Antibody design against a BclA C-terminal domain-containing protein

The target is a BclA C-terminal domain-containing protein from the Bacillus cereus group: MNPATVQVADGNAVPLTFNSVINGTAISHTPGSTNITLAPNQTYYAFYEASSNLGFADQGTAILQLELNGSLLNGSQSEVNLSQTATNFPPDFTRLSLSSGAVFNTGAGTNTLTLVNASGHAIDVEGANINIIKLQ

The starting antibody Fv, with VH and VL each numbered sequentially: VH: EVQLVESGGGLVQPGGSLRLSCAASGFTFSSYWMSWVRQAPGKGLEWVSLISRNSDRIYYADSVKGRFTISRDNSKNTLYLQMNSLRAEDTAVYYCAREEKGDKNIGLDVWGQGTLVTVSS VL: DIQMTQSPSSLSASVGDRVTITCQASQDIGDFLNWYQQKPGKAPKLLIYDATTLQTGVPSRFSGSGSGTDFTFTISSLQPEDIATYYCQQDAFVPYTFGQGTKVEIK

Computed backbone of the complex, before any changes:
Amino acid sequence: MNPATVQVADGNAVPLTFNSVINGTAISHTPGSTNITLAPNQTYYAFYEASSNLGFADQGTAILQLELNGSLLNGSQSEVNLSQTATNFPPDFTRLSLSSGAVFNTGAGTNTLTLVNASGHAIDVEGANINIIKLQ
Amino acid sequence: EVQLVESGGGLVQPGGSLRLSCAASGFTFSSYWMSWVRQAPGKGLEWVSLISRNSDRIYYADSVKGRFTISRDNSKNTLYLQMNSLRAEDTAVYYCAREEKGDKNIGLDVWGQGTLVTVSS
Amino acid sequence: DIQMTQSPSSLSASVGDRVTITCQASQDIGDFLNWYQQKPGKAPKLLIYDATTLQTGVPSRFSGSGSGTDFTFTISSLQPEDIATYYCQQDAFVPYTFGQGTKVEIK
Repeated sequence: MNPATVQVADGNAVPLTFNSVINGTAISHTPGSTNITLAPNQTYYAFYEASSNLGFADQGTAILQLELNGSLLNGSQSEVNLSQTATNFPPDFTRLSLSSGAVFNTGAGTNTLTLVNASGHAIDVEGANINIIKLQ
Repeated sequence: EVQLVESGGGLVQPGGSLRLSCAASGFTFSSYWMSWVRQAPGKGLEWVSLISRNSDRIYYADSVKGRFTISRDNSKNTLYLQMNSLRAEDTAVYYCAREEKGDKNIGLDVWGQGTLVTVSS
Repeated sequence: DIQMTQSPSSLSASVGDRVTITCQASQDIGDFLNWYQQKPGKAPKLLIYDATTLQTGVPSRFSGSGSGTDFTFTISSLQPEDIATYYCQQDAFVPYTFGQGTKVEIK
């Protein structure tokens, strides 16, 4: 979870500065890291929410997604778009909400979950939070 | 030892085609985003193309879009650049370079030695 | 596309001199600015990333500063082995773009 604004390059993960609640050992995260470690051979539900602007882009799309071991979790991508039709909308004054989730299985070995910027450009991310529930 | 080695450069006539390869060793190739960067003789650096670790994100410079195709084979630890419809202005040394994506944005931290492509009659 | 303008295009300095190179982006790129060194006949070498962070193994006489649109690269005490062309490069936006380079020579 990261309540402060952070700049995230395309293809990079959003850092989470706090652990609000962690129960058990199947889910672990070091505060300040981007990586959430999940126990192998389990089923999880993960849901995220964040605020973002277009960062430094004049127009375009902000896209976040969940990745397991660097691969997109299908259905976890969220997207917002602003058209460049007004020059009085600087990116740092416009905040857009992005949220999505996925149900997925972990494999054998190491399982690392990240929230990743997939926008094609750098963005600012604020208030990022992720909720993970181990199923079964 | 982390290493990138380009090959496949040479002399080609305008309108011709050439395929460059970049062999990676000493690191987990499939974990990195890869770029091609070129440098015309006596000139500065120009980024050409970028490919994500799983080839699901691919980008080109406008100067090569539609003519060049970047690809990778993670089972062979090899990056490719297929160059079609070559022009005199494509004459350059072509470098491959890796980029780490994760918790830090590090830039192009390892480069190959380059391979020269000359496009002339 | 983001245009990166380096200044100066070339410079000559004595061993031990402080050398400063500037780089200006055509729009705000945050901290997403890298500096590379290229010696004649060699591939570029990453020196600094995220505007200010020294790459592992790079001598501490190299430094970077700035954010947004205006960036500075500094060699605090020029050494003979620092003869090279230096490039800034932004990676906030695709296409990645480089400055035109600054050639550094010893007097």

All structures and effects described here are computed predictions, and none has been verified by experiment.

What happens when VH Y59F is combined with VL I29K, F93R and V94T? Predicted affinity is higher, and this mutant becomes the working design. In CDR-L3, VL F93 lies against target F56, A57 and H121, whereas arginine keeps the H121 contact and hydrogen-bonds to the backbone of target G55. VH F59 stays peripheral, VL K29 and T94 make no lasting contact, and VL D28 loosens from target F56. The new bond may help, but no single replacement can take the credit.

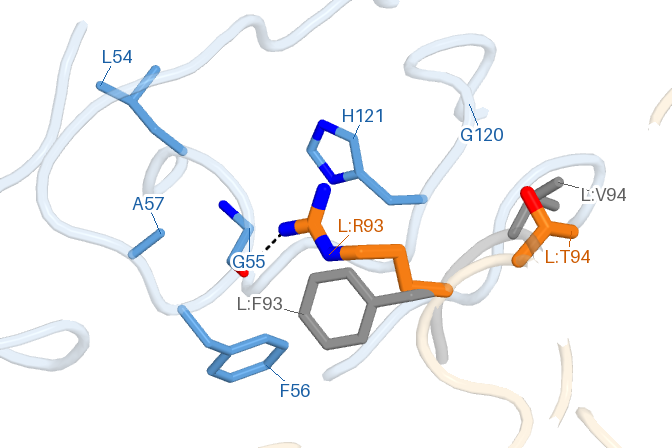
VL F93R and V94T near target G55, F56 and H121, with old side chains in gray, new ones in orange and target residues in blue. Only one of the repeated predictions is pictured each time, with dashes for its possible hydrogen bonds; a bond that most other predictions lack is treated as absent in the text.

How does VH N105R in CDR-H3 fare? It is expected to reduce affinity sharply. Arginine rests against target A9 just as asparagine does, but VH W33 loses contact with target D10, and the bond from VL R93 to target G55 disappears. The longer side chain may disturb the fit of neighboring loops.

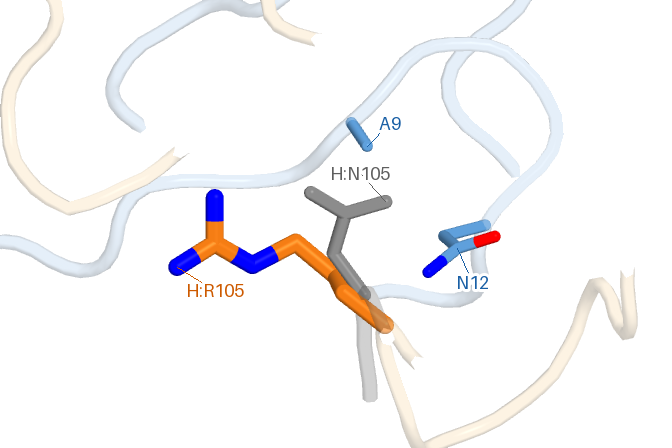
VH N105R beside target A9 and N12.

What about VH F59Y with VH K101R? The result is a predicted loss. The restored tyrosine in CDR-H2 gains a hydrogen bond to target D10. In CDR-H3, arginine keeps lysine's bond to the D10 backbone but leans on target N12 instead of G11. These contacts do not readily explain the loss, and an added hydrogen bond evidently guarantees nothing.

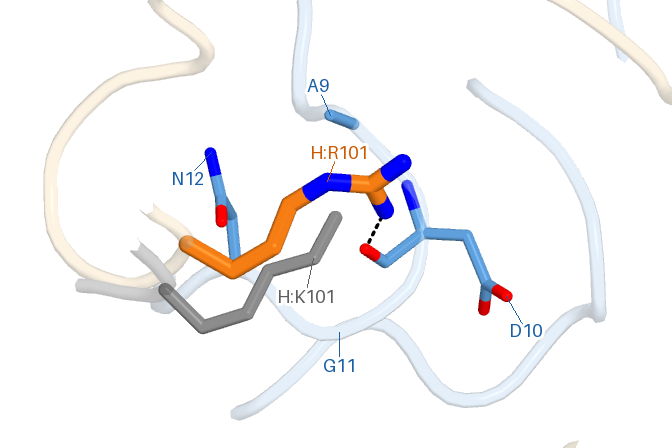
VH K101R beside target D10, G11 and N12.

What does VH R57Y do in CDR-H2? Predicted affinity is much lower. Arginine forms a salt bridge with target D10 and touches target A118, and a neutral tyrosine cannot supply that charge pairing. The mutant cannot be placed reliably on the target, so its contacts are unknown, but the missing salt bridge is a plausible cause.

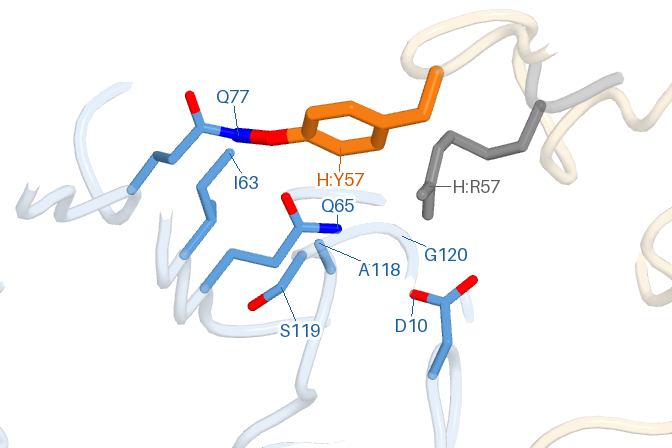
VH R57Y with target D10, A118 and nearby residues.

What comes of pairing VH W33D with VH G102H? The predicted effect is strongly negative. Tryptophan in CDR-H1 covers target D10 and G11, while aspartate only grazes G11 and may be repelled by D10. Histidine in CDR-H3 keeps glycine's backbone bond to target N12 but loses the one to A13. The antibody shifts, and new contacts from VH R53 and D56 apparently cannot offset those lost by VH K101, K104 and N105.

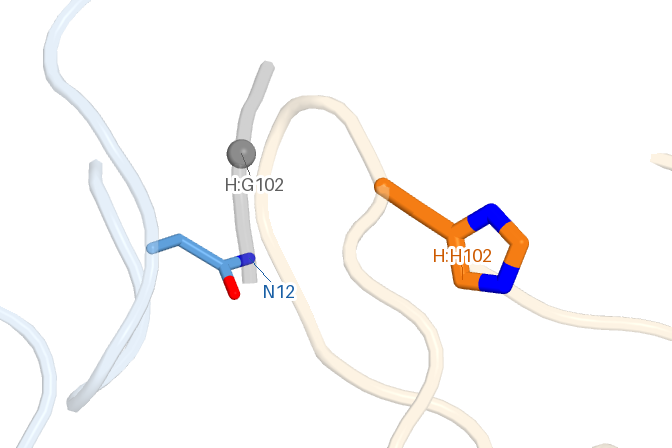
VH G102H beside target N12, with the old binder laid onto the new pose.

How do VH N54S and K104S fare alongside VL F32Y and R93F? They bring a large predicted loss, and the binding position becomes too uncertain to read contacts from. Beforehand, VH N54 is marginal, VH K104 bonds to target N12 through its backbone, and VL F32 nestles among target Q7, V8, A9, F56 and A122. Phenylalanine at VL 93 cannot make arginine's bond to target G55, but any of these replacements could contribute.

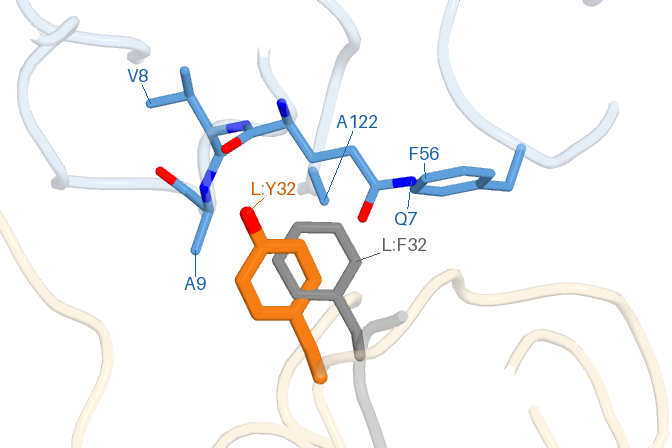
VL F32Y among target Q7, V8, A9, F56 and A122.

What is the effect of VH D103Y in CDR-H3? Predicted affinity falls steeply. Aspartate touches target T34, and tyrosine keeps that contact while also reaching target P15. The contacts leave the loss unexplained, though the loop may prefer a small acidic residue here.

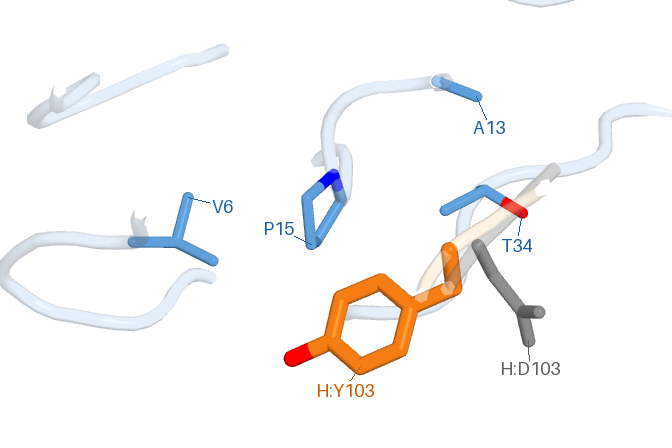
VH D103Y near target P15 and T34.

And VL D28E in CDR-L1? This replacement is expected to enhance affinity, and it joins the working design. Aspartate only brushes target F56, whereas glutamate settles against target F56 and F93. Its extra methylene probably provides the reach to meet these aromatic rings without changing the charge.

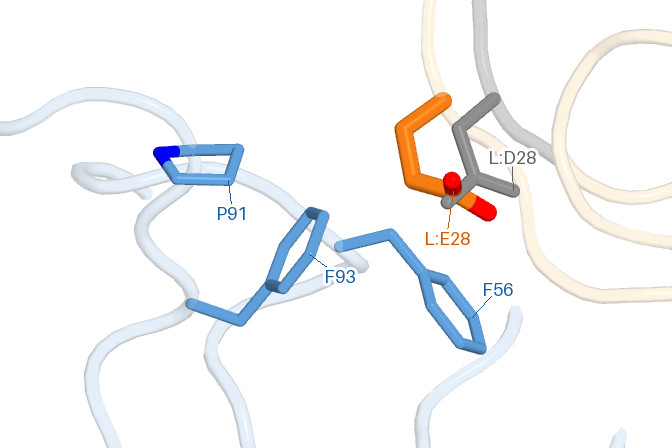
VL D28E beside target F56, P91 and F93.

What follows from VH G102I with VL G30D? Predicted affinity is far lower. Isoleucine retains the backbone bond to target A13 but loses the one to N12. The aspartate in CDR-L1 touches target A122, which glycine does not, and VH R53 and N54 gain polar contacts. However, VH W33 slips off target D10, VL D31 off target Q7, and VL F32 off target F56. Filling either glycine position may strain the fit.

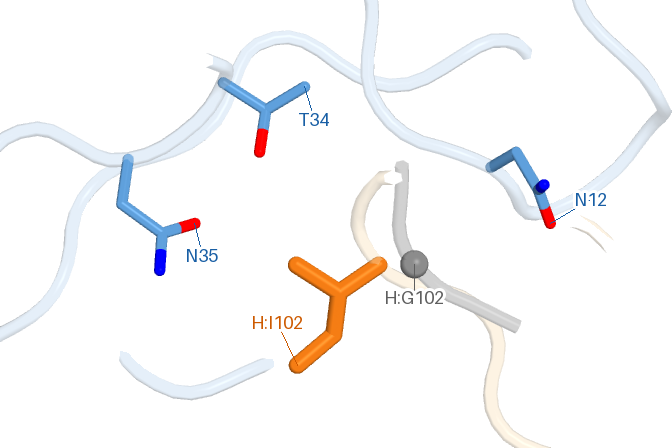
VH G102I near target N12, T34 and N35.

What if VH R53G, G102Y and D103E are combined with VL A92K? The predicted effect is again strongly negative. VH 53 holds no steady contact either way, and VL 92 keeps its backbone bond to target A122. Tyrosine preserves glycine's bonds while adding a backbone bond to target G11 and contact with G70, and glutamate moves from target T34 to hydrogen-bond with N35. VL R93 loses its bond to target G55, but the contacts do not single out a cause.

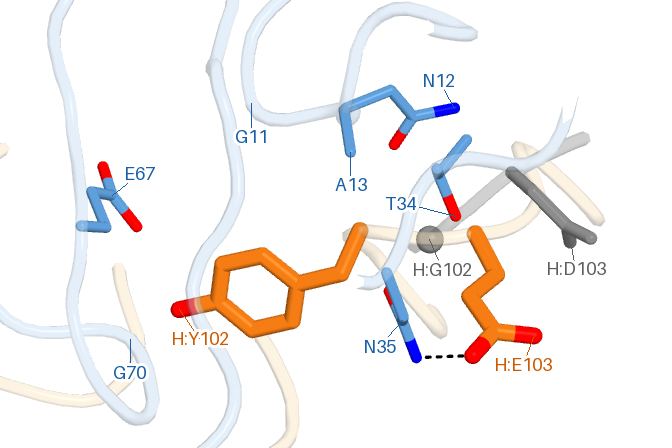
VH G102Y and D103E near target G11, N12, A13, T34, N35 and G70.

How does VH R53H fare together with VL F32I? The pair gives a predicted gain and is carried into the working design. In CDR-H2, histidine hydrogen-bonds to the backbone of target G70, where arginine has no stable partner. In CDR-L1, isoleucine keeps phenylalanine's contacts with target Q7 and A9 but gives up V8, F56 and A122. Meanwhile, VH N105 gains hydrogen bonds to target N12 and the backbones of Q7 and A9. The smaller VL side chain may let CDR-H3 settle closer, although neither replacement is tested alone.

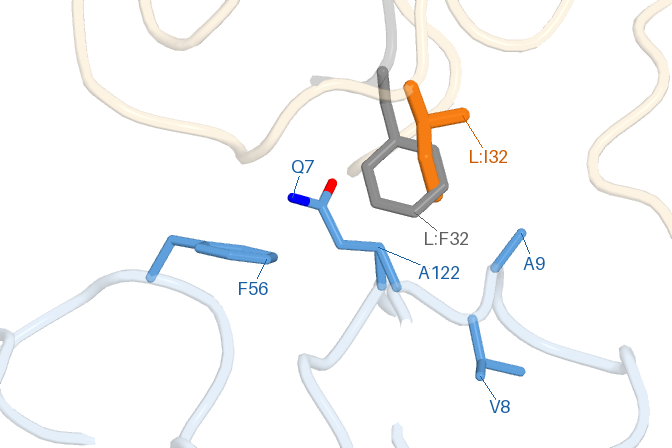
VL F32I among target Q7, V8, A9, F56 and A122.

What does VH R57Q bring? It is expected to reduce affinity greatly. The salt bridge with target D10 becomes a neutral hydrogen bond, and the antibody shifts. VL R93 gains contact with target F56, but the VL D31 side chain lets go of target Q7. Together with the tyrosine mutant, this suggests that VH 57 needs its positive charge.

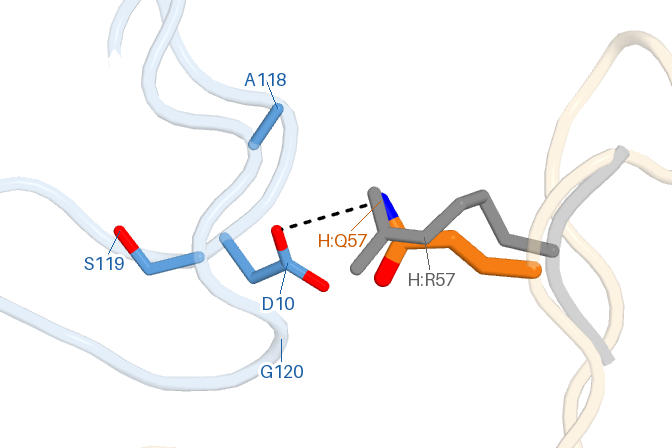
VH R57Q near target D10, A118, S119 and G120.

What about VL K29W in CDR-L1? Predicted affinity is lower. Like lysine, tryptophan merely skims target F56. Elsewhere, the VL D31 side chain loses target Q7 and VL R93 loses its bond to target G55, so the bulky ring may act indirectly by reshaping the loop.

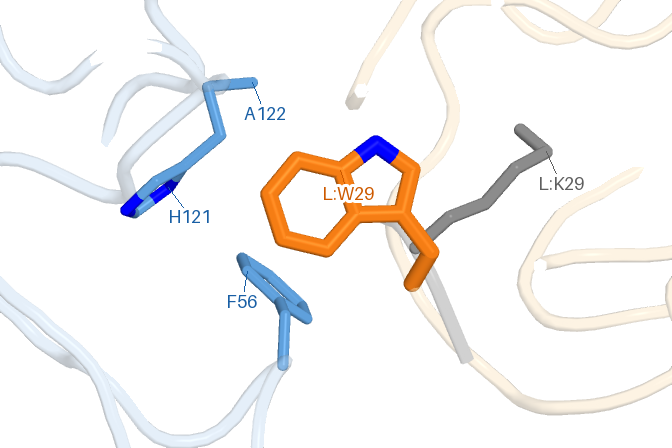
VL K29W near target F56, H121 and A122.

How does VL D31Q change things? The predicted effect is negative. Aspartate lies against target Q7 and hydrogen-bonds to it through both backbone and side chain, while glutamine keeps only the backbone bond. VL K29 gains a backbone bond to Q7 and VL E28 closes on target F56, apparently without compensating. The shorter acidic side chain seems better matched to the Q7 amide.

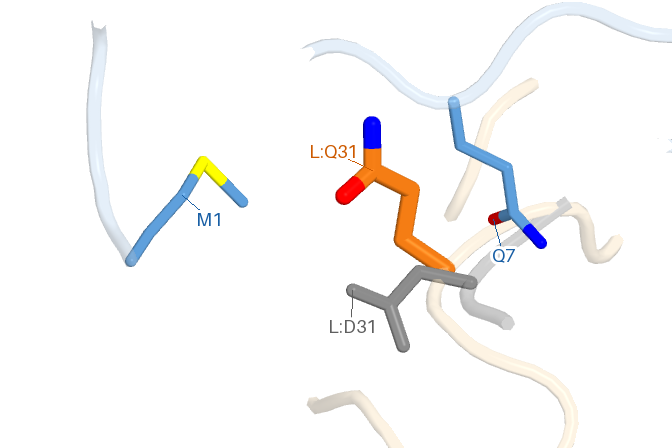
VL D31Q near target M1 and Q7.

What happens with VH G102A and VL G30N? There is a large predicted loss. Alanine preserves the backbone bonds to target N12 and A13, and asparagine, like glycine, only grazes target F56. Yet the VL D31 side-chain bond to target Q7 and the VL R93 bond to target G55 both vanish. Either lost glycine could be responsible, perhaps by restricting the shape of its loop.

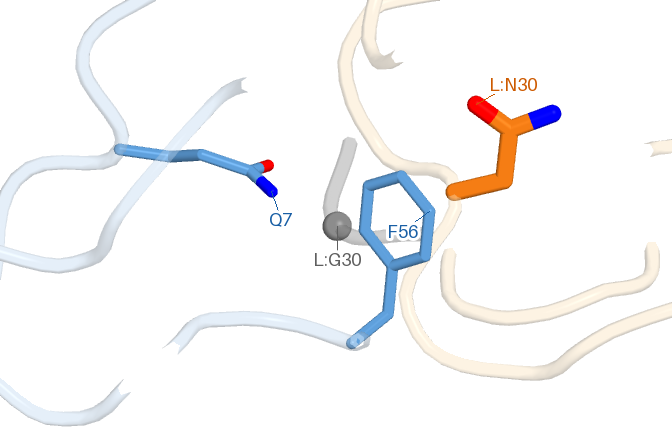
VL G30N near target Q7 and F56.

The best design overall carries VH R53H and Y59F with VL D28E, I29K, F32I, F93R and V94T. Its interface is modelled with confidence, and its predicted affinity is much higher than that of the starting antibody.

Its sequence is: VH: EVQLVESGGGLVQPGGSLRLSCAASGFTFSSYWMSWVRQAPGKGLEWVSLISHNSDRIFYADSVKGRFTISRDNSKNTLYLQMNSLRAEDTAVYYCAREEKGDKNIGLDVWGQGTLVTVSS VL: DIQMTQSPSSLSASVGDRVTITCQASQEKGDILNWYQQKPGKAPKLLIYDATTLQTGVPSRFSGSGSGTDFTFTISSLQPEDIATYYCQQDARTPYTFGQGTKVEIK

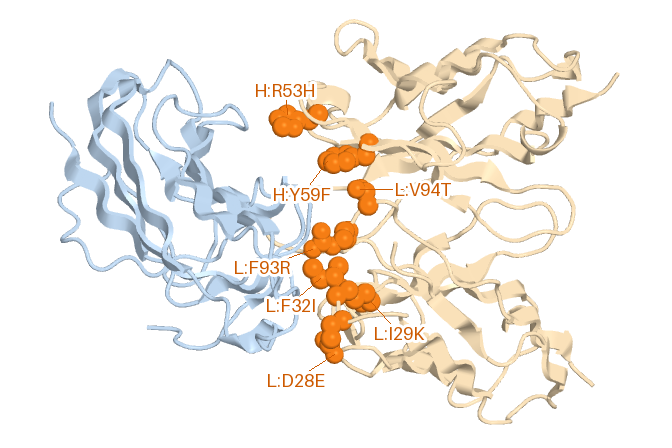
The final complex, with the target in pale blue, the binder in pale orange and side chains that differ from the start as orange spheres.

The predictions favor a binder that grips the target from Q7 to A13. That means a positively charged arginine at VH 57 for target D10, tryptophan at VH 33 over target D10 and G11, and a short acidic aspartate at VL 31 for target Q7. CDR-H3 contributes hydrogen bonds from the side chains of VH K101 and N105 and the backbones of VH G102 and K104, while VH D103 rests on target T34.

Around this core, they favor glutamate at VL 28 near target F56 and a retained backbone bond from VL A92 to target A122. Hydrogen-bond donors at VH 53 and VL 93 for the target G70 and G55 backbones, and a compact hydrophobic residue at VL 32, also appear suitable, though each arrives with other replacements.

The predictions argue against neutralizing VH 57 or adding bulk at VH 103, VH 105, VL 29 or VL 31. The glycines at VH 102 and VL 30 are best kept too, since every mutant that replaces either has much lower predicted affinity, although neither is ever changed alone.